The target is a Zf-TFIIB domain-containing protein from Stenotrophomonas, or possibly one domain of it. Its site consists mostly of loops, along with part of a helix and a little of a strand, and is rich in acidic side chains.

Target sequence: MICPRCEQGEILEARVKESAVQIFVCDECDAVWFSLSDIGVSPFRDLETYLEENSIAPSWESISVEAPVMP

The starting design, a 76-residue minibinder: HLKMQFMMFIQELSKLQGKKISPEQLKQLEKKEREFVEEKNKEIENAEELSDEEKRKFYQLIVQIKRMMKSIRENQ

In silico complex, binder last:
Amino acid sequence: MICPRCEQGEILEARVKESAVQIFVCDECDAVWFSLSDIGVSPFRDLETYLEENSIAPSWESISVEAPVMP
Amino acid sequence: HLKMQFMMFIQELSKLQGKKISPEQLKQLEKKEREFVEEKNKEIENAEELSDEEKRKFYQLIVQIKRMMKSIRENQ
């Protein structure tokens, strides 16, 4: 699925390693959503900001990529 | 105002592409990039006067910044 926010990245299904929370994240602009229905231009969270707010290292190493989101 | 701030940071990164910088300079640049991106995402999200299309253009500049930062990091 192409990211509707930046139109440049692919949206990936991922899971935060420490919390097991499922997220959907763009591999180019780092936008994060928490359900498929929320994916859009707005609202969003930035991956690094979200991780930092939850006291998790603000890095892609803190998440486990499971699969690309299929159209 | 937003466009000027993006162009200034992109110009700064452009001057560093292909150059060797110290690990400490790289850490400071990475911190600056994270702070800039966080600030601009909030400003774009809160800019009620921008259409979705205009917001996407700014989000594409964020992608450009992240790609330039990756290129700088990989050249070290």

All structures and outcomes here come from computational prediction, and none has been measured. The starting binder has no reliably predicted position on the target. Each step makes one or more replacements in the best binder so far, called the reference.

## Step 1: Tyr59→Lys

With Tyr59→Lys, in the binder's third helix, computed binding goes down. An aromatic ring gives way to a flexible, positive side chain, but neither design is placed reliably enough for contacts to explain the loss.

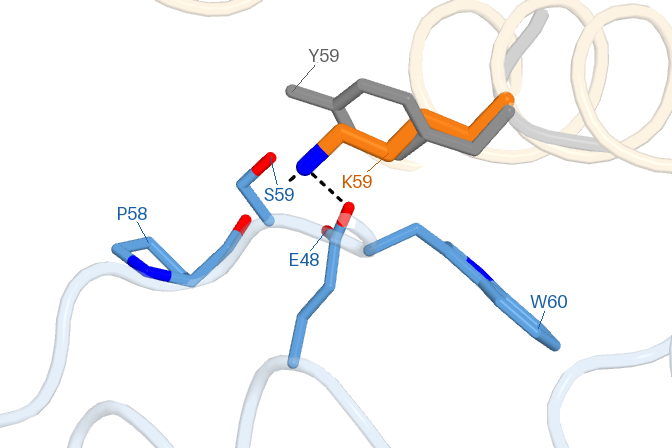
Tyr59→Lys, with the old binder laid onto the new pose: old side chain gray, new one orange, and target Glu48, Pro58, Ser59 and Trp60 blue. Each close-up shows one of several predicted models, with close polar atoms joined by dashes; the text follows the consensus of the predictions, so the two can differ.

## Step 2: Tyr59→Phe

Tyr59→Phe leaves computed binding about level, and the reference stays. Phenylalanine keeps the ring and drops the hydroxyl, which hints that the hydroxyl matters little here, though the binder's placement remains uncertain.

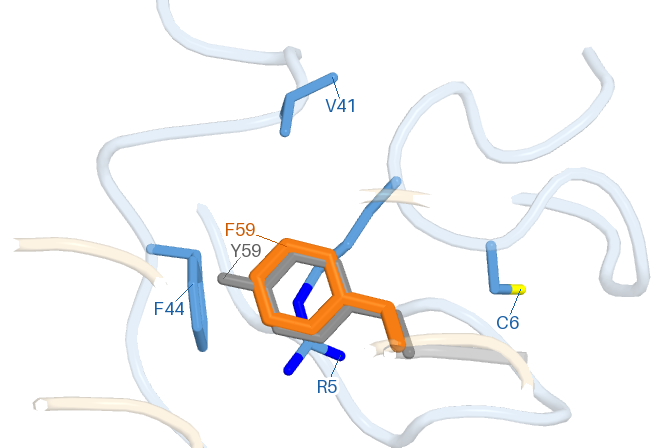
Tyr59→Phe beside target Arg5, Cys6, Val41 and Phe44.

## Step 3: Asn41→Ser and Lys66→Arg

Computed binding goes down when Asn41→Ser in the binder's second helix is paired with Lys66→Arg in its third. One shortens a polar side chain and the other enlarges a positive one. Without a dependable pose, the cause stays open.

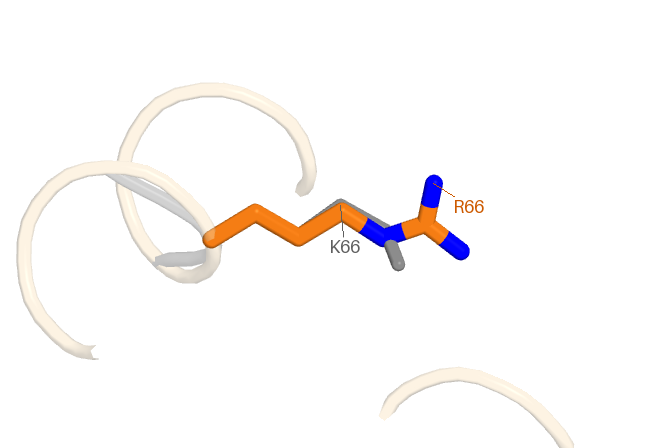
Lys66→Arg, with the old binder laid onto the new pose and no target residue near enough to draw.

## Step 4: Glu38→Tyr and Lys66→Glu

Together, Glu38→Tyr and Lys66→Glu send computed binding down. The binder trades an acid for a ring in its second helix and reverses a charge in its third. There are no trustworthy contacts to show which change hurts.

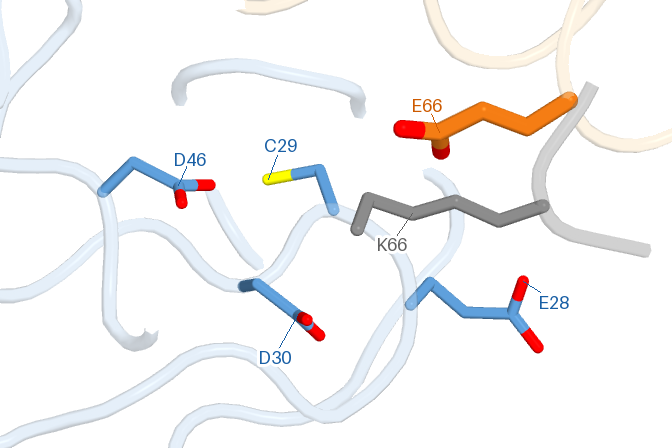
Lys66→Glu near target Glu28, Cys29, Asp30 and Asp46.

## Step 5: Asn41→Ile

Computed binding hardly moves with Asn41→Ile. Exchanging an amide for a branched hydrocarbon leaves the pose unresolved, and the starting design remains the reference.

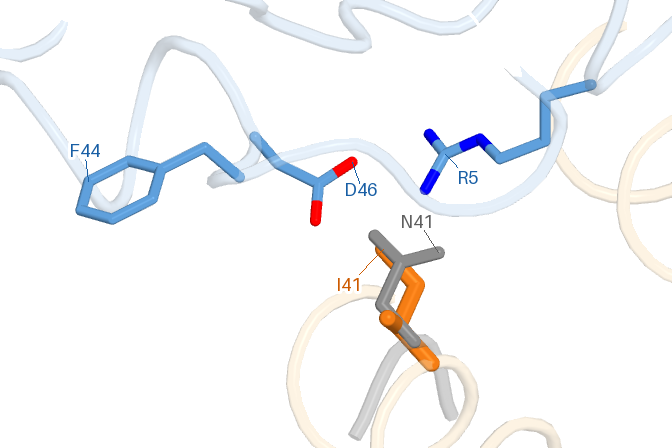
Asn41→Ile with target Arg5, Phe44 and Asp46.

## Step 6: Glu33→Gln

Glu33→Gln, in the binder's second helix, takes computed binding up and becomes the reference. The binder now has a well-defined pose, in which Gln33 hydrogen-bonds to target Glu48. Glutamine is about the size of glutamate, but it is neutral and can donate a hydrogen bond. The replacement probably turns repulsion between two acids into a favorable pairing.

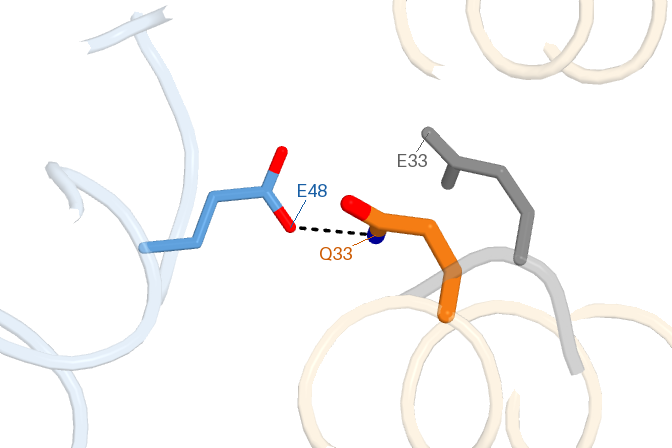
Glu33→Gln next to target Glu48.

## Step 7: Val63→Thr

After Val63→Thr, computed binding goes down sharply. In the reference, this third-helix valine nestles against target Cys6, Gln8, Glu28 and Cys29, whereas the variant has no clear pose. Threonine has nearly the same shape, with a hydroxyl in place of a methyl, so this patch appears to need a nonpolar partner.

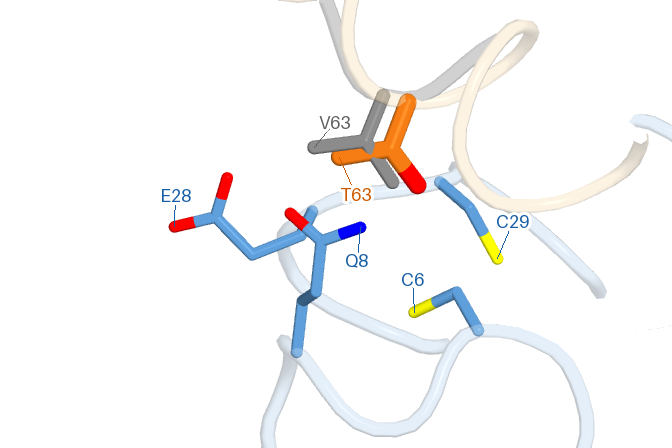
Val63→Thr among target Cys6, Gln8, Glu28 and Cys29.

## Step 8: Gln60→Thr and Arg67→Gln

The third-helix pair Gln60→Thr and Arg67→Gln leaves computed binding essentially unchanged and is not kept. Binder Gln60 hydrogen-bonds to the backbone of target Cys6 and rests on target Gln8, while threonine hydrogen-bonds to Gln8 instead. At binder position 67, a salt bridge to target Glu28 becomes a hydrogen bond.

A close approach between two acids, binder Glu30 and target Glu48, also disappears. These gains and losses may roughly cancel.

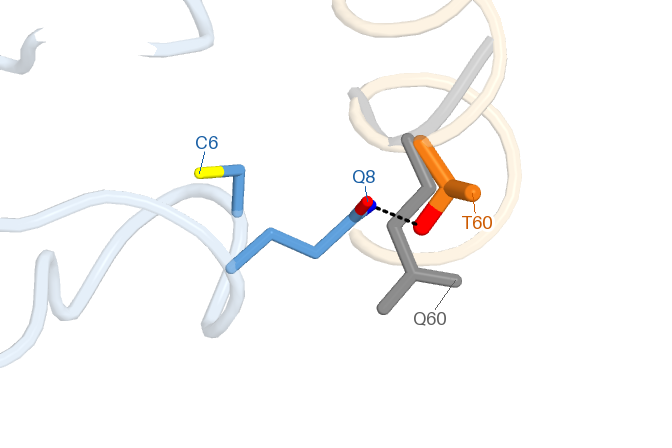
Gln60→Thr alongside target Cys6 and Gln8.

## Step 9: Gln33→Ala and Tyr59→Leu

Combining Gln33→Ala with Tyr59→Leu drives computed binding far down, and the pose becomes uncertain. Alanine cannot make the hydrogen bond to target Glu48, and leucine lacks the flat ring that tyrosine lays against target Arg5, Cys6 and Phe44. Either loss could be responsible, or both.

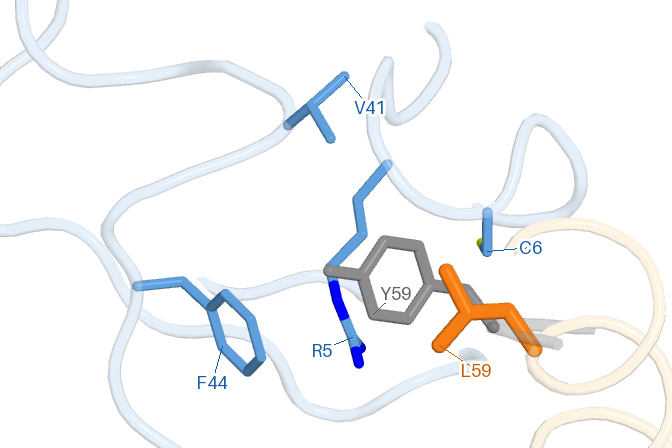
Tyr59→Leu near target Arg5, Cys6, Val41 and Phe44.

## Step 10: Arg34→Ala and Tyr59→Arg

Computed binding goes down steeply with Arg34→Ala and Tyr59→Arg, and the binder is no longer reliably placed. From the second helix, Arg34 lies against target Glu48 and Pro58 and forms a salt bridge with target Glu52. Alanine has neither that reach nor that charge. An arginine at binder position 59 might also repel target Arg5, but the two effects cannot be separated.

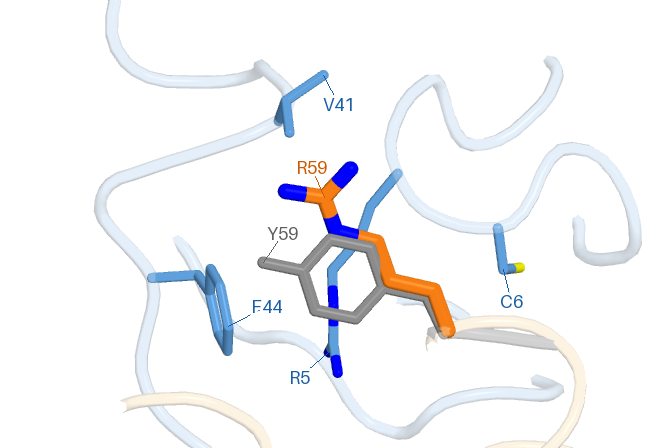
Tyr59→Arg, with the variant laid onto the earlier design's pose, by target Arg5, Cys6, Val41 and Phe44.

## Step 11: Tyr59→Ser

On its own, Tyr59→Ser brings computed binding down a long way and leaves the pose in doubt. Serine is probably too short to replace the ring's contacts with target Arg5, Cys6 and Phe44. A change at this binder position alone is enough to disrupt the predicted interface.

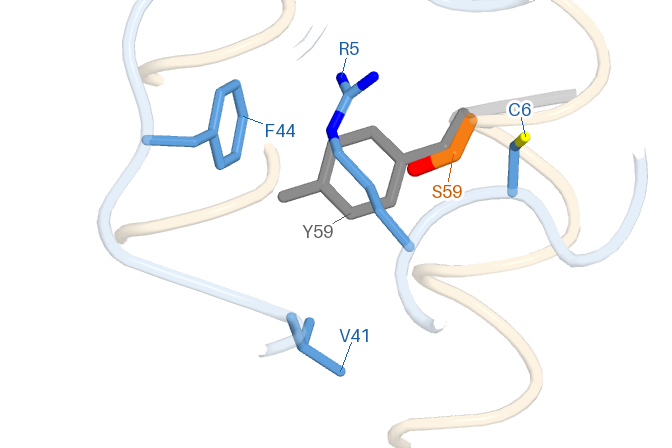
Tyr59→Ser with target Arg5, Cys6, Val41 and Phe44.

## Step 12: Arg73→Ser

Arg73→Ser, late in the binder's third helix, moves computed binding down. The arginine only grazes target Glu48, so its contacts do little to explain why the variant lacks a clear pose. Its positive charge may help by attracting the acidic site from a distance.

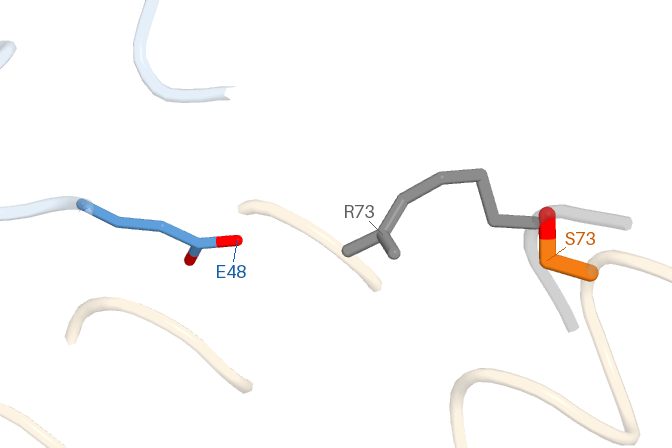
Arg73→Ser near target Glu48.

## Step 13: Arg34→Gln and Arg56→Lys

With Arg34→Gln and Arg56→Lys, computed binding goes down heavily, and no dependable pose remains. Glutamine cannot keep the salt bridge to target Glu52. Binder Arg56, in the third helix, hydrogen-bonds to the backbone of target Pro4, touches target Cys6 and Glu7, and forms a salt bridge with the latter.

Lysine preserves the charge but lacks arginine's broad hydrogen-bonding head, so both replacements are plausible causes.

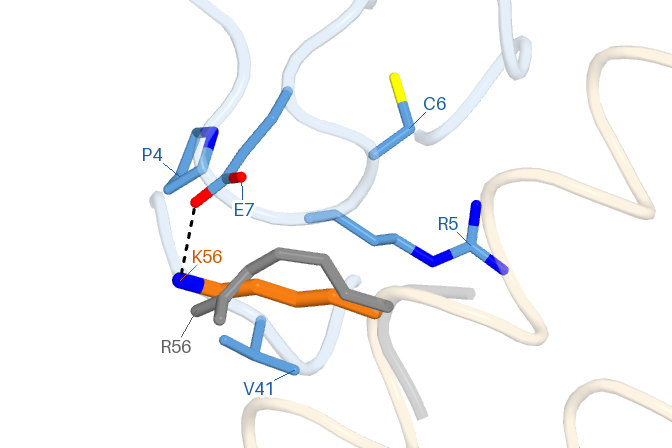
Arg56→Lys beside target Pro4, Arg5, Cys6, Glu7 and Val41.

## Step 14: Gly18→Lys and Tyr59→Asn

Gly18→Lys and Tyr59→Asn send computed binding up sharply, and both enter the reference. Binder position 18 sits in a loop and has no lasting target contact before or after. At position 59, the ring's packing against target Arg5, Cys6 and Phe44 gives way to a focus on Arg5: asparagine rests against it and hydrogen-bonds to both its backbone and its side chain.

Elsewhere, binder Glu45 gains contact with target Phe44, and binder Ile62 with target Arg5. Binder Glu30 no longer crowds target Glu48, while binder Arg56 loses its bond to target Pro4.

Asparagine's amide may offer a reach and bonding geometry that serine lacks. That makes it the likelier source of the gain, although it is not tested apart from Lys18.

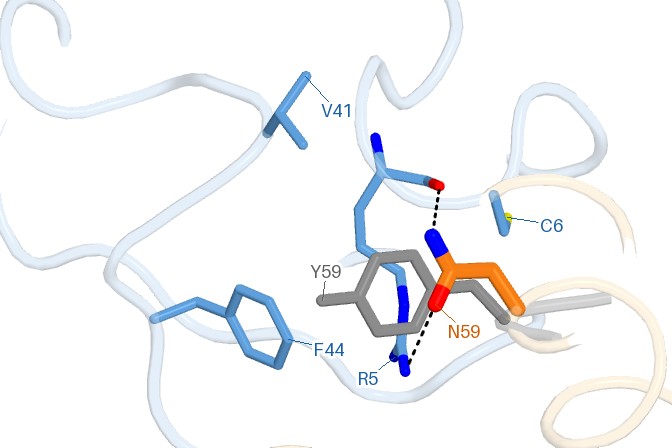
Tyr59→Asn alongside target Arg5, Cys6, Val41 and Phe44.

## Step 15: Lys27→Glu and Arg67→Ala

Computed binding goes up with Lys27→Glu and Arg67→Ala, and the pair is carried forward. Binder position 27, in the second helix, makes no consistent target contact in either form. Alanine at position 67 gives up arginine's hydrogen bond to target Gln8 and its salt bridge with target Glu28.

Binder Glu45 also leaves target Phe44, and binder Glu30 again approaches the like-charged target Glu48. These changes look unfavorable, so the contacts do not account for the improvement.

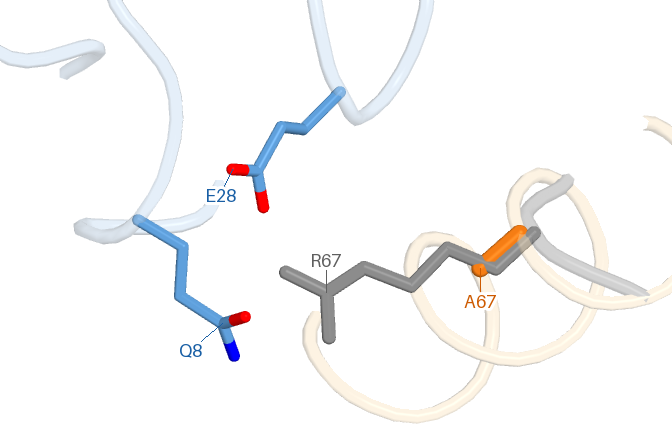
Arg67→Ala next to target Gln8 and Glu28.

## Step 16: Asn41→Asp and Gln64→Glu

Asn41→Asp and Gln64→Glu take computed binding far down and leave the binder without a clear placement, so the reference stands. Binder Asn41 hydrogen-bonds to target Arg5 and lies against target Phe44, while Gln64, in the third helix, has no persistent partner.

Aspartate might seem a good match for an arginine, but both replacements add negative charge opposite an already acidic site. Repulsion is a reasonable guess, though neither replacement can be singled out.

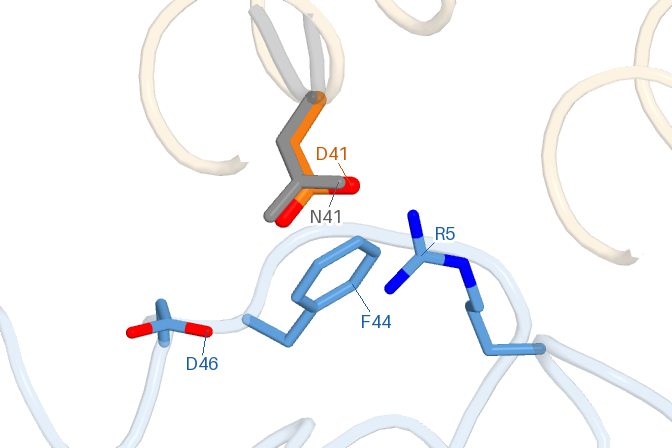
Asn41→Asp, with the variant laid onto the earlier design's pose, near target Arg5, Phe44 and Asp46.

## What this target wants

The best design is the one from step 15, carrying Gly18→Lys, Lys27→Glu, Glu33→Gln, Tyr59→Asn and Arg67→Ala. Its computed binding is far above that of the start, and its interface is predicted with confidence.

Final sequence: HLKMQFMMFIQELSKLQKKKISPEQLEQLEKKQREFVEEKNKEIENAEELSDEEKRKFNQLIVQIKAMMKSIRENQ

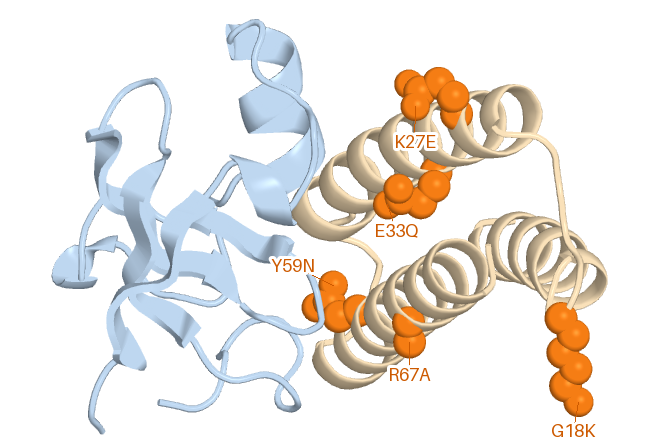
The whole final complex, with the target pale blue, the binder pale orange and the side chains that differ from the start as orange spheres.

The predictions favor a binder that meets the site with its second and third helices and answers the target's acids with positive side chains. Binder Arg34, Arg56 and Arg73 pair with target Glu52, Glu7 and Glu48, respectively, and binder Lys66 with target Asp30 and Asp46. Binder Glu38 supplies the reverse pairing, with target Arg45. Of these binder residues, only Arg73 is tested alone.

They also favor neutral amides: binder Gln33 facing target Glu48, and binder Asn41 and Asn59 around target Arg5. Nonpolar packing comes from binder Val63 against target Cys6 and Cys29, supported by binder Val37 and Ile62. Binder position 67 can do without its salt bridge, at least in the combinations tried.

On the binder, the predictions argue most directly against an acid at position 33, a polar side chain at 63, serine or lysine at 59, and serine at 73. Paired replacements also suggest caution about removing the arginines at 34 and 56 or adding acids at 41 and 64.